This site on a GFA family protein from Alphaproteobacteria poses a mixed chemical problem. Positively charged arginines lie among greasy leucines, aromatic rings and polar side chains, spread over strands and loops, and a helical minibinder of 65 residues has to accommodate them together.

Target sequence: MERTAICCCGSLRVKVRGEPLRVVVCHCFQCQRRTGSVFSDNANFQRAQMIAVEGETKTFTRATERGGRMTFHFCPRCGSSVYWDFSLDPLTVGIAVGAFADPGFAKPVRSLFGVSRHHWVPDVEGAEAYLADQHGPRE

Starting binder sequence: VEKYLKRIRQNKTLPEAIQDFIDYIVYDAEGLTDEEKLAAMQKALDILNNGGTIEDIEALLLEVQ

In silico complex, binder last:
Amino acid sequence: MERTAICCCGSLRVKVRGEPLRVVVCHCFQCQRRTGSVFSDNANFQRAQMIAVEGETKTFTRATERGGRMTFHFCPRCGSSVYWDFSLDPLTVGIAVGAFADPGFAKPVRSLFGVSRHHWVPDVEGAEAYLADQHGPRE
Amino acid sequence: VEKYLKRIRQNKTLPEAIQDFIDYIVYDAEGLTDEEKLAAMQKALDILNNGGTIEDIEALLLEVQ
């Protein structure tokens, strides 16, 4: 099964084959700032599952608190951040679930950074919720 | 390593188990070079792509520690 993640204007397109490894919601402020939303919904894929990238991208790279660097690929025309990679996990990629525009996309199984979750946003039913990253305590 | 064995066993799917294995390699594994970490992560993904099992991931975790 193939899916295409698409930026707002349609010019940046990322095609993947198969199901994601894991879907995770993140409430951290960096994810909130990056998306302009109150959380991010993130699908992890093997890099090998990403079978095409079309259109121009620009990148933003930042360090993370636990080491390594995240590189976010966004559309230079409309600004949508569509996919990213992590220097310490080079064999996987993250893709914005919203860019698939598919309300039937797989449900998150993990929720991170509950300490910064907006109070009106409900927990994801059945997901493992963490106060911060997945190395810290559960909610 | 016992914490990650428990997490891996608790996953309902092989892809989720592999993600927990990769989390171990990235954040908690000690005594591995960057090349060894990359090889370990590739072995886990090969297990998925070749029709392996969660038990294969458990064995890989014990091998790399």

All structures and effects on binding described here are computed, so treat them as plausible estimates rather than measurements. Each mutant is made from, and compared with, the best design so far.

## Mutant 1

Does P15V+D20N+Y27R+D28L bind better or worse than the starting design?

Result: Far worse, by prediction. In the binder's second helix, Pro15 originally rests against target Leu21, Asp20 forms salt bridges with target Arg22 and Arg110, Tyr27 lies against target Arg66 and His135, and Asp28 grazes that histidine. The mutant cannot be placed reliably. Removing acids and adding an arginine near target arginines is plausibly unfavorable, but no single mutation can be blamed.

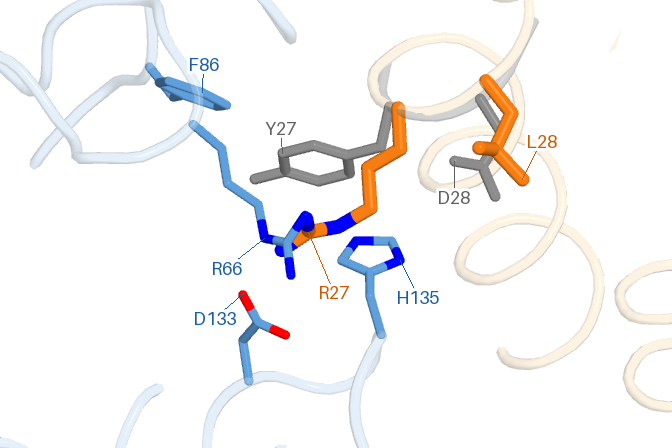
Y27R and D28L overlaid on the earlier pose near target Arg66 and His135, with old side chains gray, new ones orange and target residues blue. The close-ups each come from a single predicted structure, whose polar contacts are dashed; some don't hold up in repeat predictions, and the text doesn't count them.

## Mutant 2

What would you anticipate from E16K+D20N+L38F+Q42Y?

Result: A large predicted decline. Beforehand, binder Glu16 touches target Val109, Asp20 pairs with the target arginines, and Leu38 and Gln42 in the binder's third helix meet target Leu91. No dependable arrangement emerges afterward. The shift toward positive charge, the added bulk, or both could be responsible.

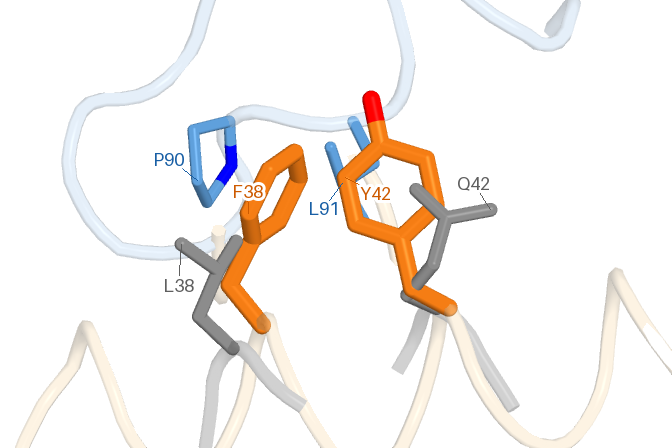
Q42Y and L38F overlaid on the earlier pose beside target Pro90 and Leu91.

## Mutant 3

A colleague expects R7F+E16D+Q19L+I22Y to bind more poorly. Does the prediction agree?

Result: No, predicted binding is comparable. Binder Asp16 gains a salt bridge to target Arg22, and binder Tyr22 meets target Asp89 and Thr92 more fully than isoleucine does. However, binder positions 7 and 19 lose hydrogen bonds to target Gln134 and Asn44, respectively, and binder Asp23 loses its salt bridges to target Arg22 and Arg110. Gains and losses may cancel, and the mutations are not kept.

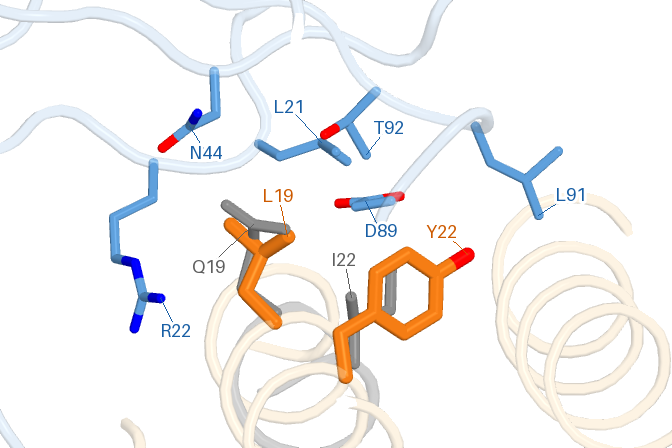
Q19L and I22Y with target Leu21, Arg22, Asn44, Asp89 and Thr92.

## Mutant 4

Which direction does binding move with P15S?

Result: Nowhere; the prediction stays about flat. Binder Ser15 preserves proline's contact with target Leu21 and adds a hydrogen bond to its backbone. That bond may only repay the cost of displacing water. Proline stays.

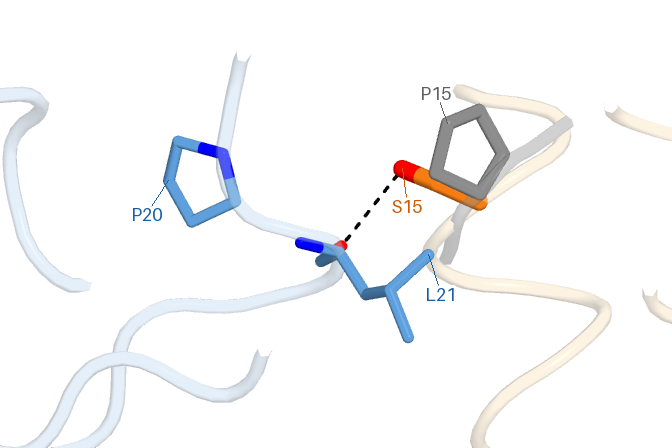
P15S beside target Pro20 and Leu21.

## Mutant 5

Suppose you are considering ordering L48A. Does it bind better or worse?

Result: Worse; predicted binding drops. Leu48, in the binder's third helix, brushes target Leu21 and Gln46, whereas alanine only just reaches the glutamine. Such light contacts explain little, though leucine may also support the binder's own fold.

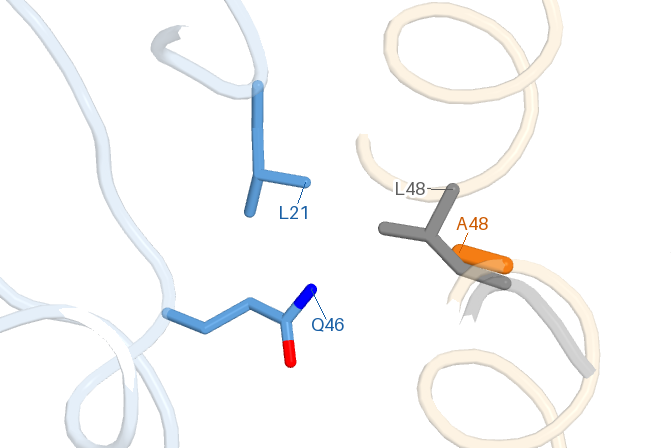
L48A near target Leu21 and Gln46.

## Mutant 6

If you try L48Y, what outcome do you expect?

Result: A steep decline in computed binding. Leucine's light contacts with target Leu21 and Gln46 give way to an uncertain placement of the whole binder. Taken with the alanine result, this suggests that the position benefits from some bulk but cannot house tyrosine's long side chain.

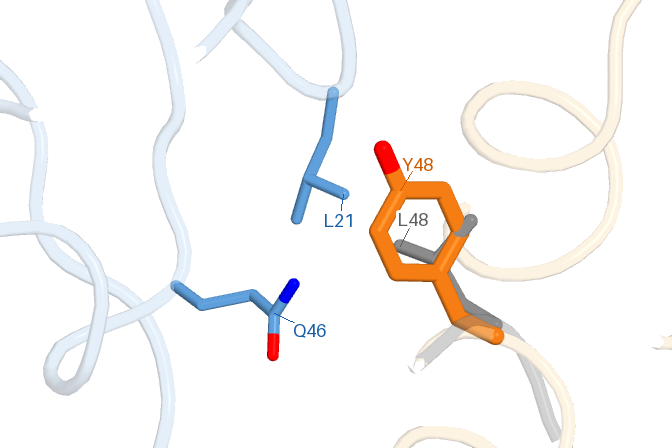
L48Y overlaid on the earlier pose near target Leu21 and Gln46.

## Mutant 7

Is it true, as a colleague thinks, that P15L+D20Y+M41F+L45S weakens binding?

Result: Yes, predicted binding is far weaker. The mutations replace binder Pro15 beside target Leu21, remove the acid facing the target arginines, enlarge binder Met41 beside the target's Leu88 to Leu91 loop, and shrink binder Leu45, which lies against target Gln46 and Leu91. No reliable complex emerges, and their effects cannot be separated.

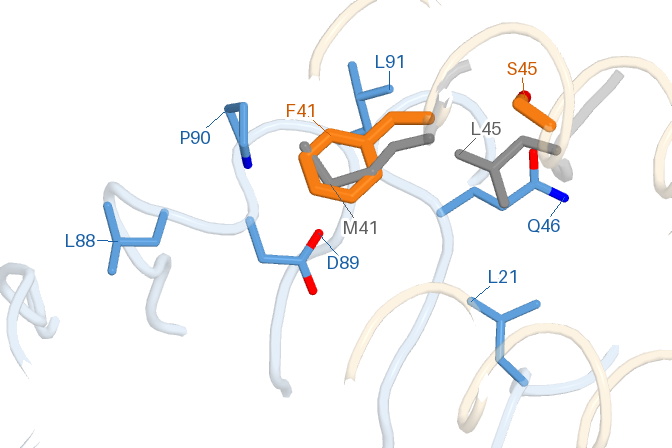
M41F and L45S overlaid on the earlier pose near target Gln46, Asp89 and Leu91.

## Mutant 8

Which way does R7E+D20T+I22W+L45F move binding?

Result: Sharply downward in the prediction. Binder Arg7 starts close to target Arg110, so glutamate might relieve repulsion. But the binder also gives up the charge of Asp20, and carries large rings at position 22, near target Asp89, and position 45, near target Leu91. Lost salt bridges or crowding could explain why it finds no convincing fit.

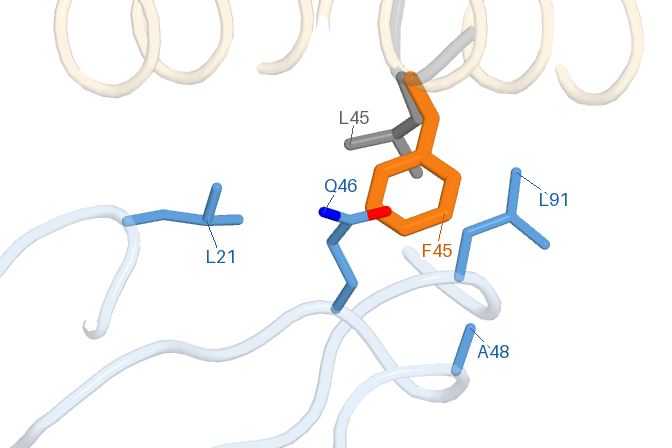
L45F overlaid on the earlier pose among target Leu21, Gln46 and Leu91.

## Mutant 9

Does D20L bind better or worse than the best design so far?

Result: Worse; modelled binding falls. Binder Leu20 only skims target Arg22 and Arg110, where aspartate forms salt bridges. Hydrogen bonds from binder Tyr4 to target His135 and from binder Asp23 to target Gln134 also disappear. Leucine is branched like aspartate but uncharged, which suggests that the carboxylate matters here.

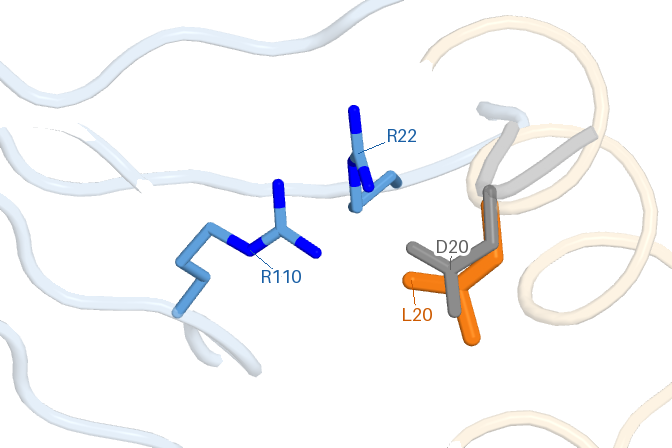
D20L facing target Arg22 and Arg110.

## Mutant 10

What would you anticipate for binding with L62K?

Result: Essentially no predicted change. Position 62, in the binder's fourth helix, makes no lasting contact with the target as either leucine or lysine. The starting sequence remains the best design so far.

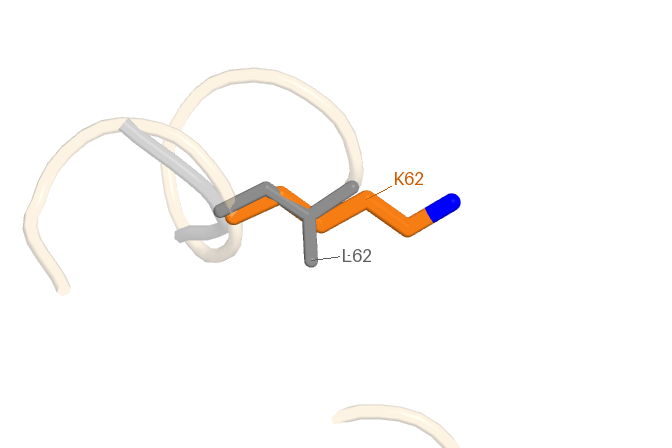
L62K, with no target residue close enough to draw.

## Mutant 11

A colleague suspects that E16S binds more poorly. Do you agree?

Result: No, it is predicted to bind more strongly, and E16S is carried forward. Binder Glu16 leans on target Val109, whereas serine hydrogen-bonds to target Arg22 through both its backbone and its hydroxyl. The short side chain probably lets that arginine approach the helix. Binder Asp23 settles against target Gln134 and loses its salt bridges to both arginines, so those bridges appear dispensable.

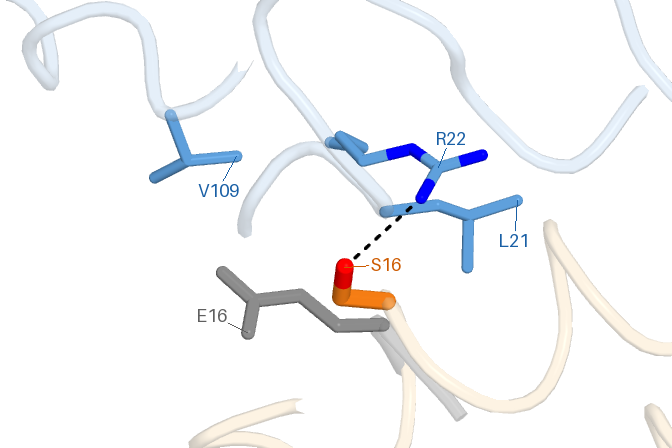
E16S with target Leu21, Arg22 and Val109.

## Mutant 12

Where does binding go with S16D+D23Q+L38M+N49K?

Result: Far downward, as computed. The mutations alter the binder's hydrogen-bonding partners for target Arg22 (Ser16), Gln134 (Asp23) and Gln46 (Asn49), along with binder Leu38 against target Leu91. The resulting complex is too uncertain to show which change matters.

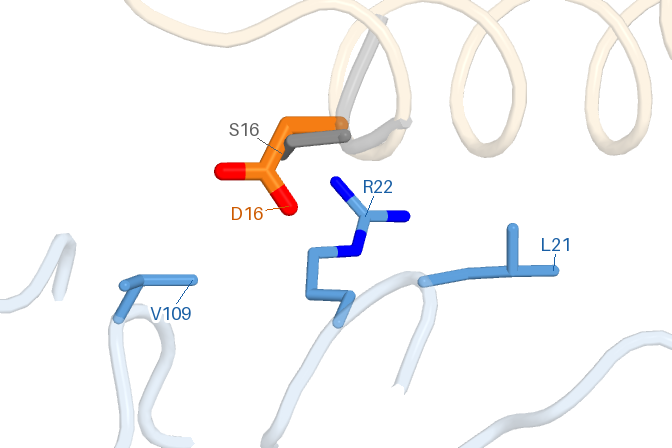
S16D overlaid on the earlier pose near target Leu21, Arg22 and Val109.

## Mutant 13

Before ordering D20W, would you expect better or worse binding?

Result: Much worse, by prediction. Binder Trp20 spreads against target Arg110, Tyr130 and Gln134 but cannot form aspartate's salt bridges. Binder Ser16 loses its side-chain hydrogen bond to target Arg22, and binder Gln19 its bond to target Asn44. The new surface contact apparently cannot replace this polar network, even though binder Asp23 regains a bridge to target Arg110.

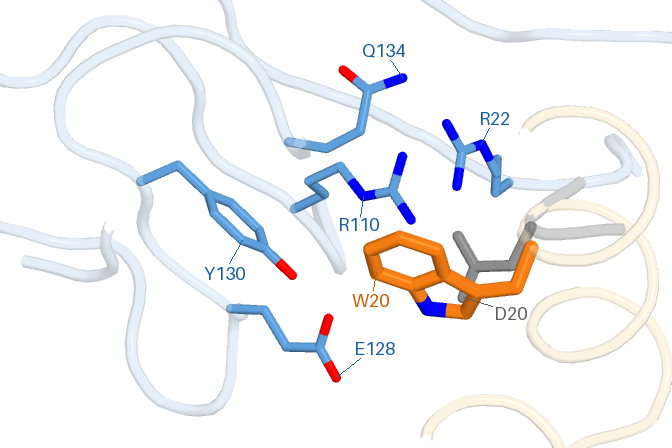
D20W among target Arg22, Arg110, Tyr130 and Gln134.

## Mutant 14

If you try P15G, what do you anticipate?

Result: A predicted improvement, so P15G joins E16S. Binder Gly15 makes less contact with target Leu21 than proline does, but neighboring Ser16 gains a hydrogen bond to that leucine, backbone to backbone, and nestles against target Arg22. Binder Leu45 also reaches target Leu21. Since serine at position 15 is neutral in the starting design, having no side chain may be what allows a closer fit.

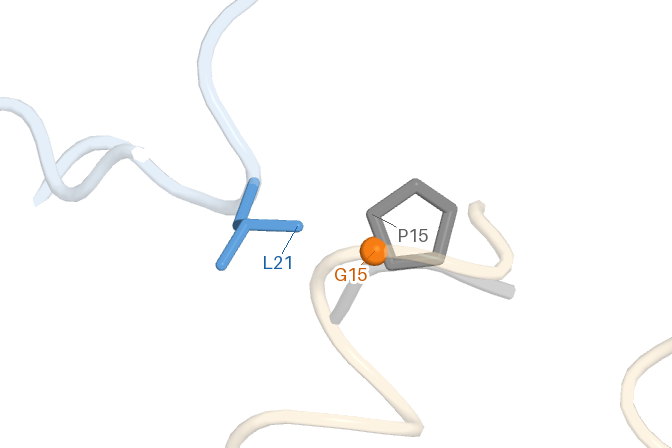
P15G beside target Leu21.

## Mutant 15

Does Y27R weaken binding, as a colleague supposes?

Result: Yes, and the predicted loss is large. Binder Tyr27 lies against target Arg66, Phe86 and His135, and with arginine there the binder has no trustworthy placement. The mutation probably sacrifices aromatic packing while bringing like charges together. It may also contribute to the outcome of mutant 1.

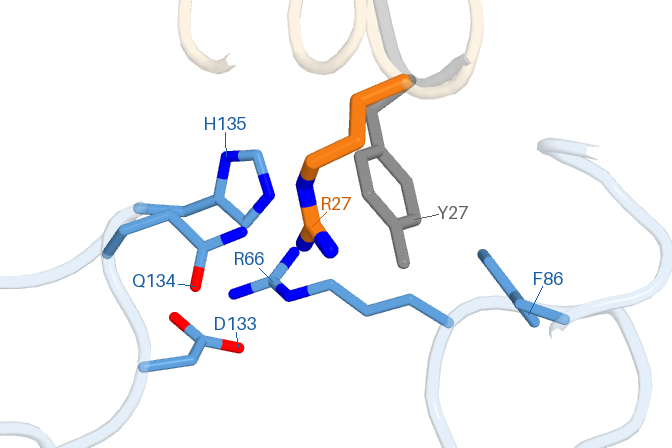
Y27R overlaid on the earlier pose near target Arg66, Phe86 and His135.

## Mutant 16

In which direction does N49S shift binding?

Result: Neither; modelled binding is about level. Binder Asn49 hydrogen-bonds to target Gln46, while the shorter serine makes no persistent contact. That bond seems to contribute little, and the mutation is not adopted.

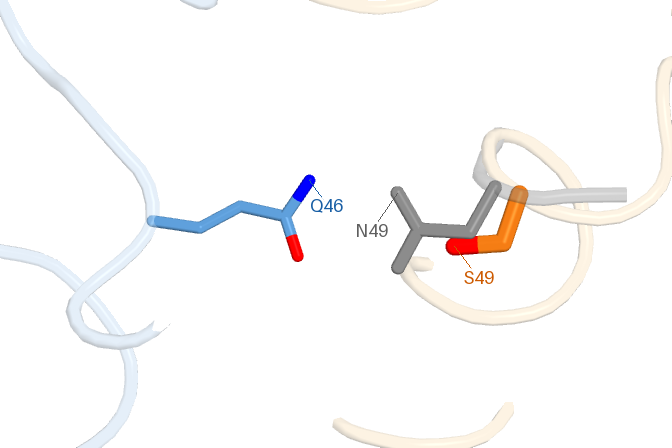
N49S near target Gln46.

## Mutant 17

Does R7L+N11A+Q19M+L48H bind better or worse than the best design so far?

Result: Better; predicted binding improves, and all four mutations are kept. Binder Leu7 rests against target Gln134, giving up arginine's hydrogen bond there but removing a positive charge near target Arg110. Binder Ala11, in a loop, loses asparagine's faint contact with target Arg22. Binder Met19 covers target Leu21, Arg22 and Asn44 as glutamine does, without the hydrogen bond.

Binder His48 turns leucine's glancing contacts into packing against target Leu21 and a hydrogen bond to target Gln46, so its compact ring may fit where tyrosine does not. Less repulsion and a closer fit could both help, but no mutation can be credited alone.

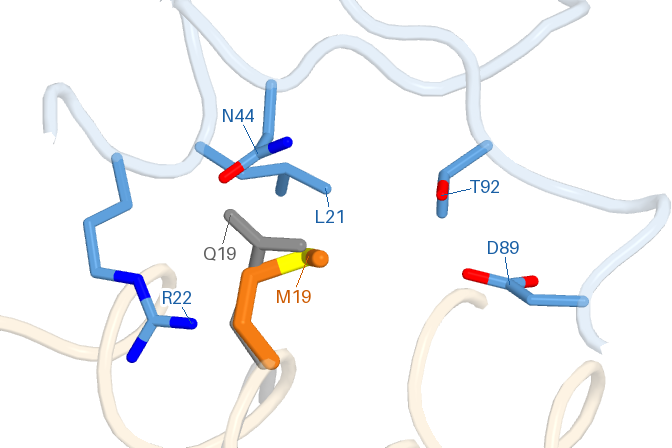
Q19M with target Leu21, Arg22 and Asn44.

## The resulting design

The best design overall is R7L+N11A+P15G+E16S+Q19M+L48H. Its interface is modelled with confidence, and it is predicted to bind far better than the start.

Final sequence: VEKYLKLIRQAKTLGSAIMDFIDYIVYDAEGLTDEEKLAAMQKALDIHNNGGTIEDIEALLLEVQ

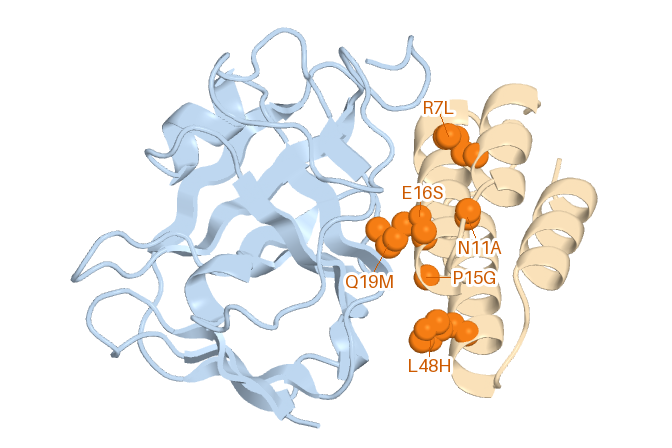
The whole final complex, with the target pale blue, the binder pale orange and side chains that differ from the start as orange spheres.

## What this target wants

The predictions favor an interface centered on the binder's second helix. Single mutations give the clearest support to glycine at 15 beside target Leu21, a small hydrogen-bonding serine at 16 for target Arg22, aspartate at 20 for target Arg22 and Arg110, and aromatic tyrosine at 27 against target Arg66 and Phe86.

Nonpolar side chains at binder positions 7 and 19 and histidine at 48 are favored as a group, together with alanine at 11. Binder Leu38, Gln42 and Leu45 cover target Leu91, although none is tested alone.

The predictions argue against trading the binder's acid at 20 for a hydrophobic side chain, placing arginine at 27, or putting something as small as alanine or as large as tyrosine at 48.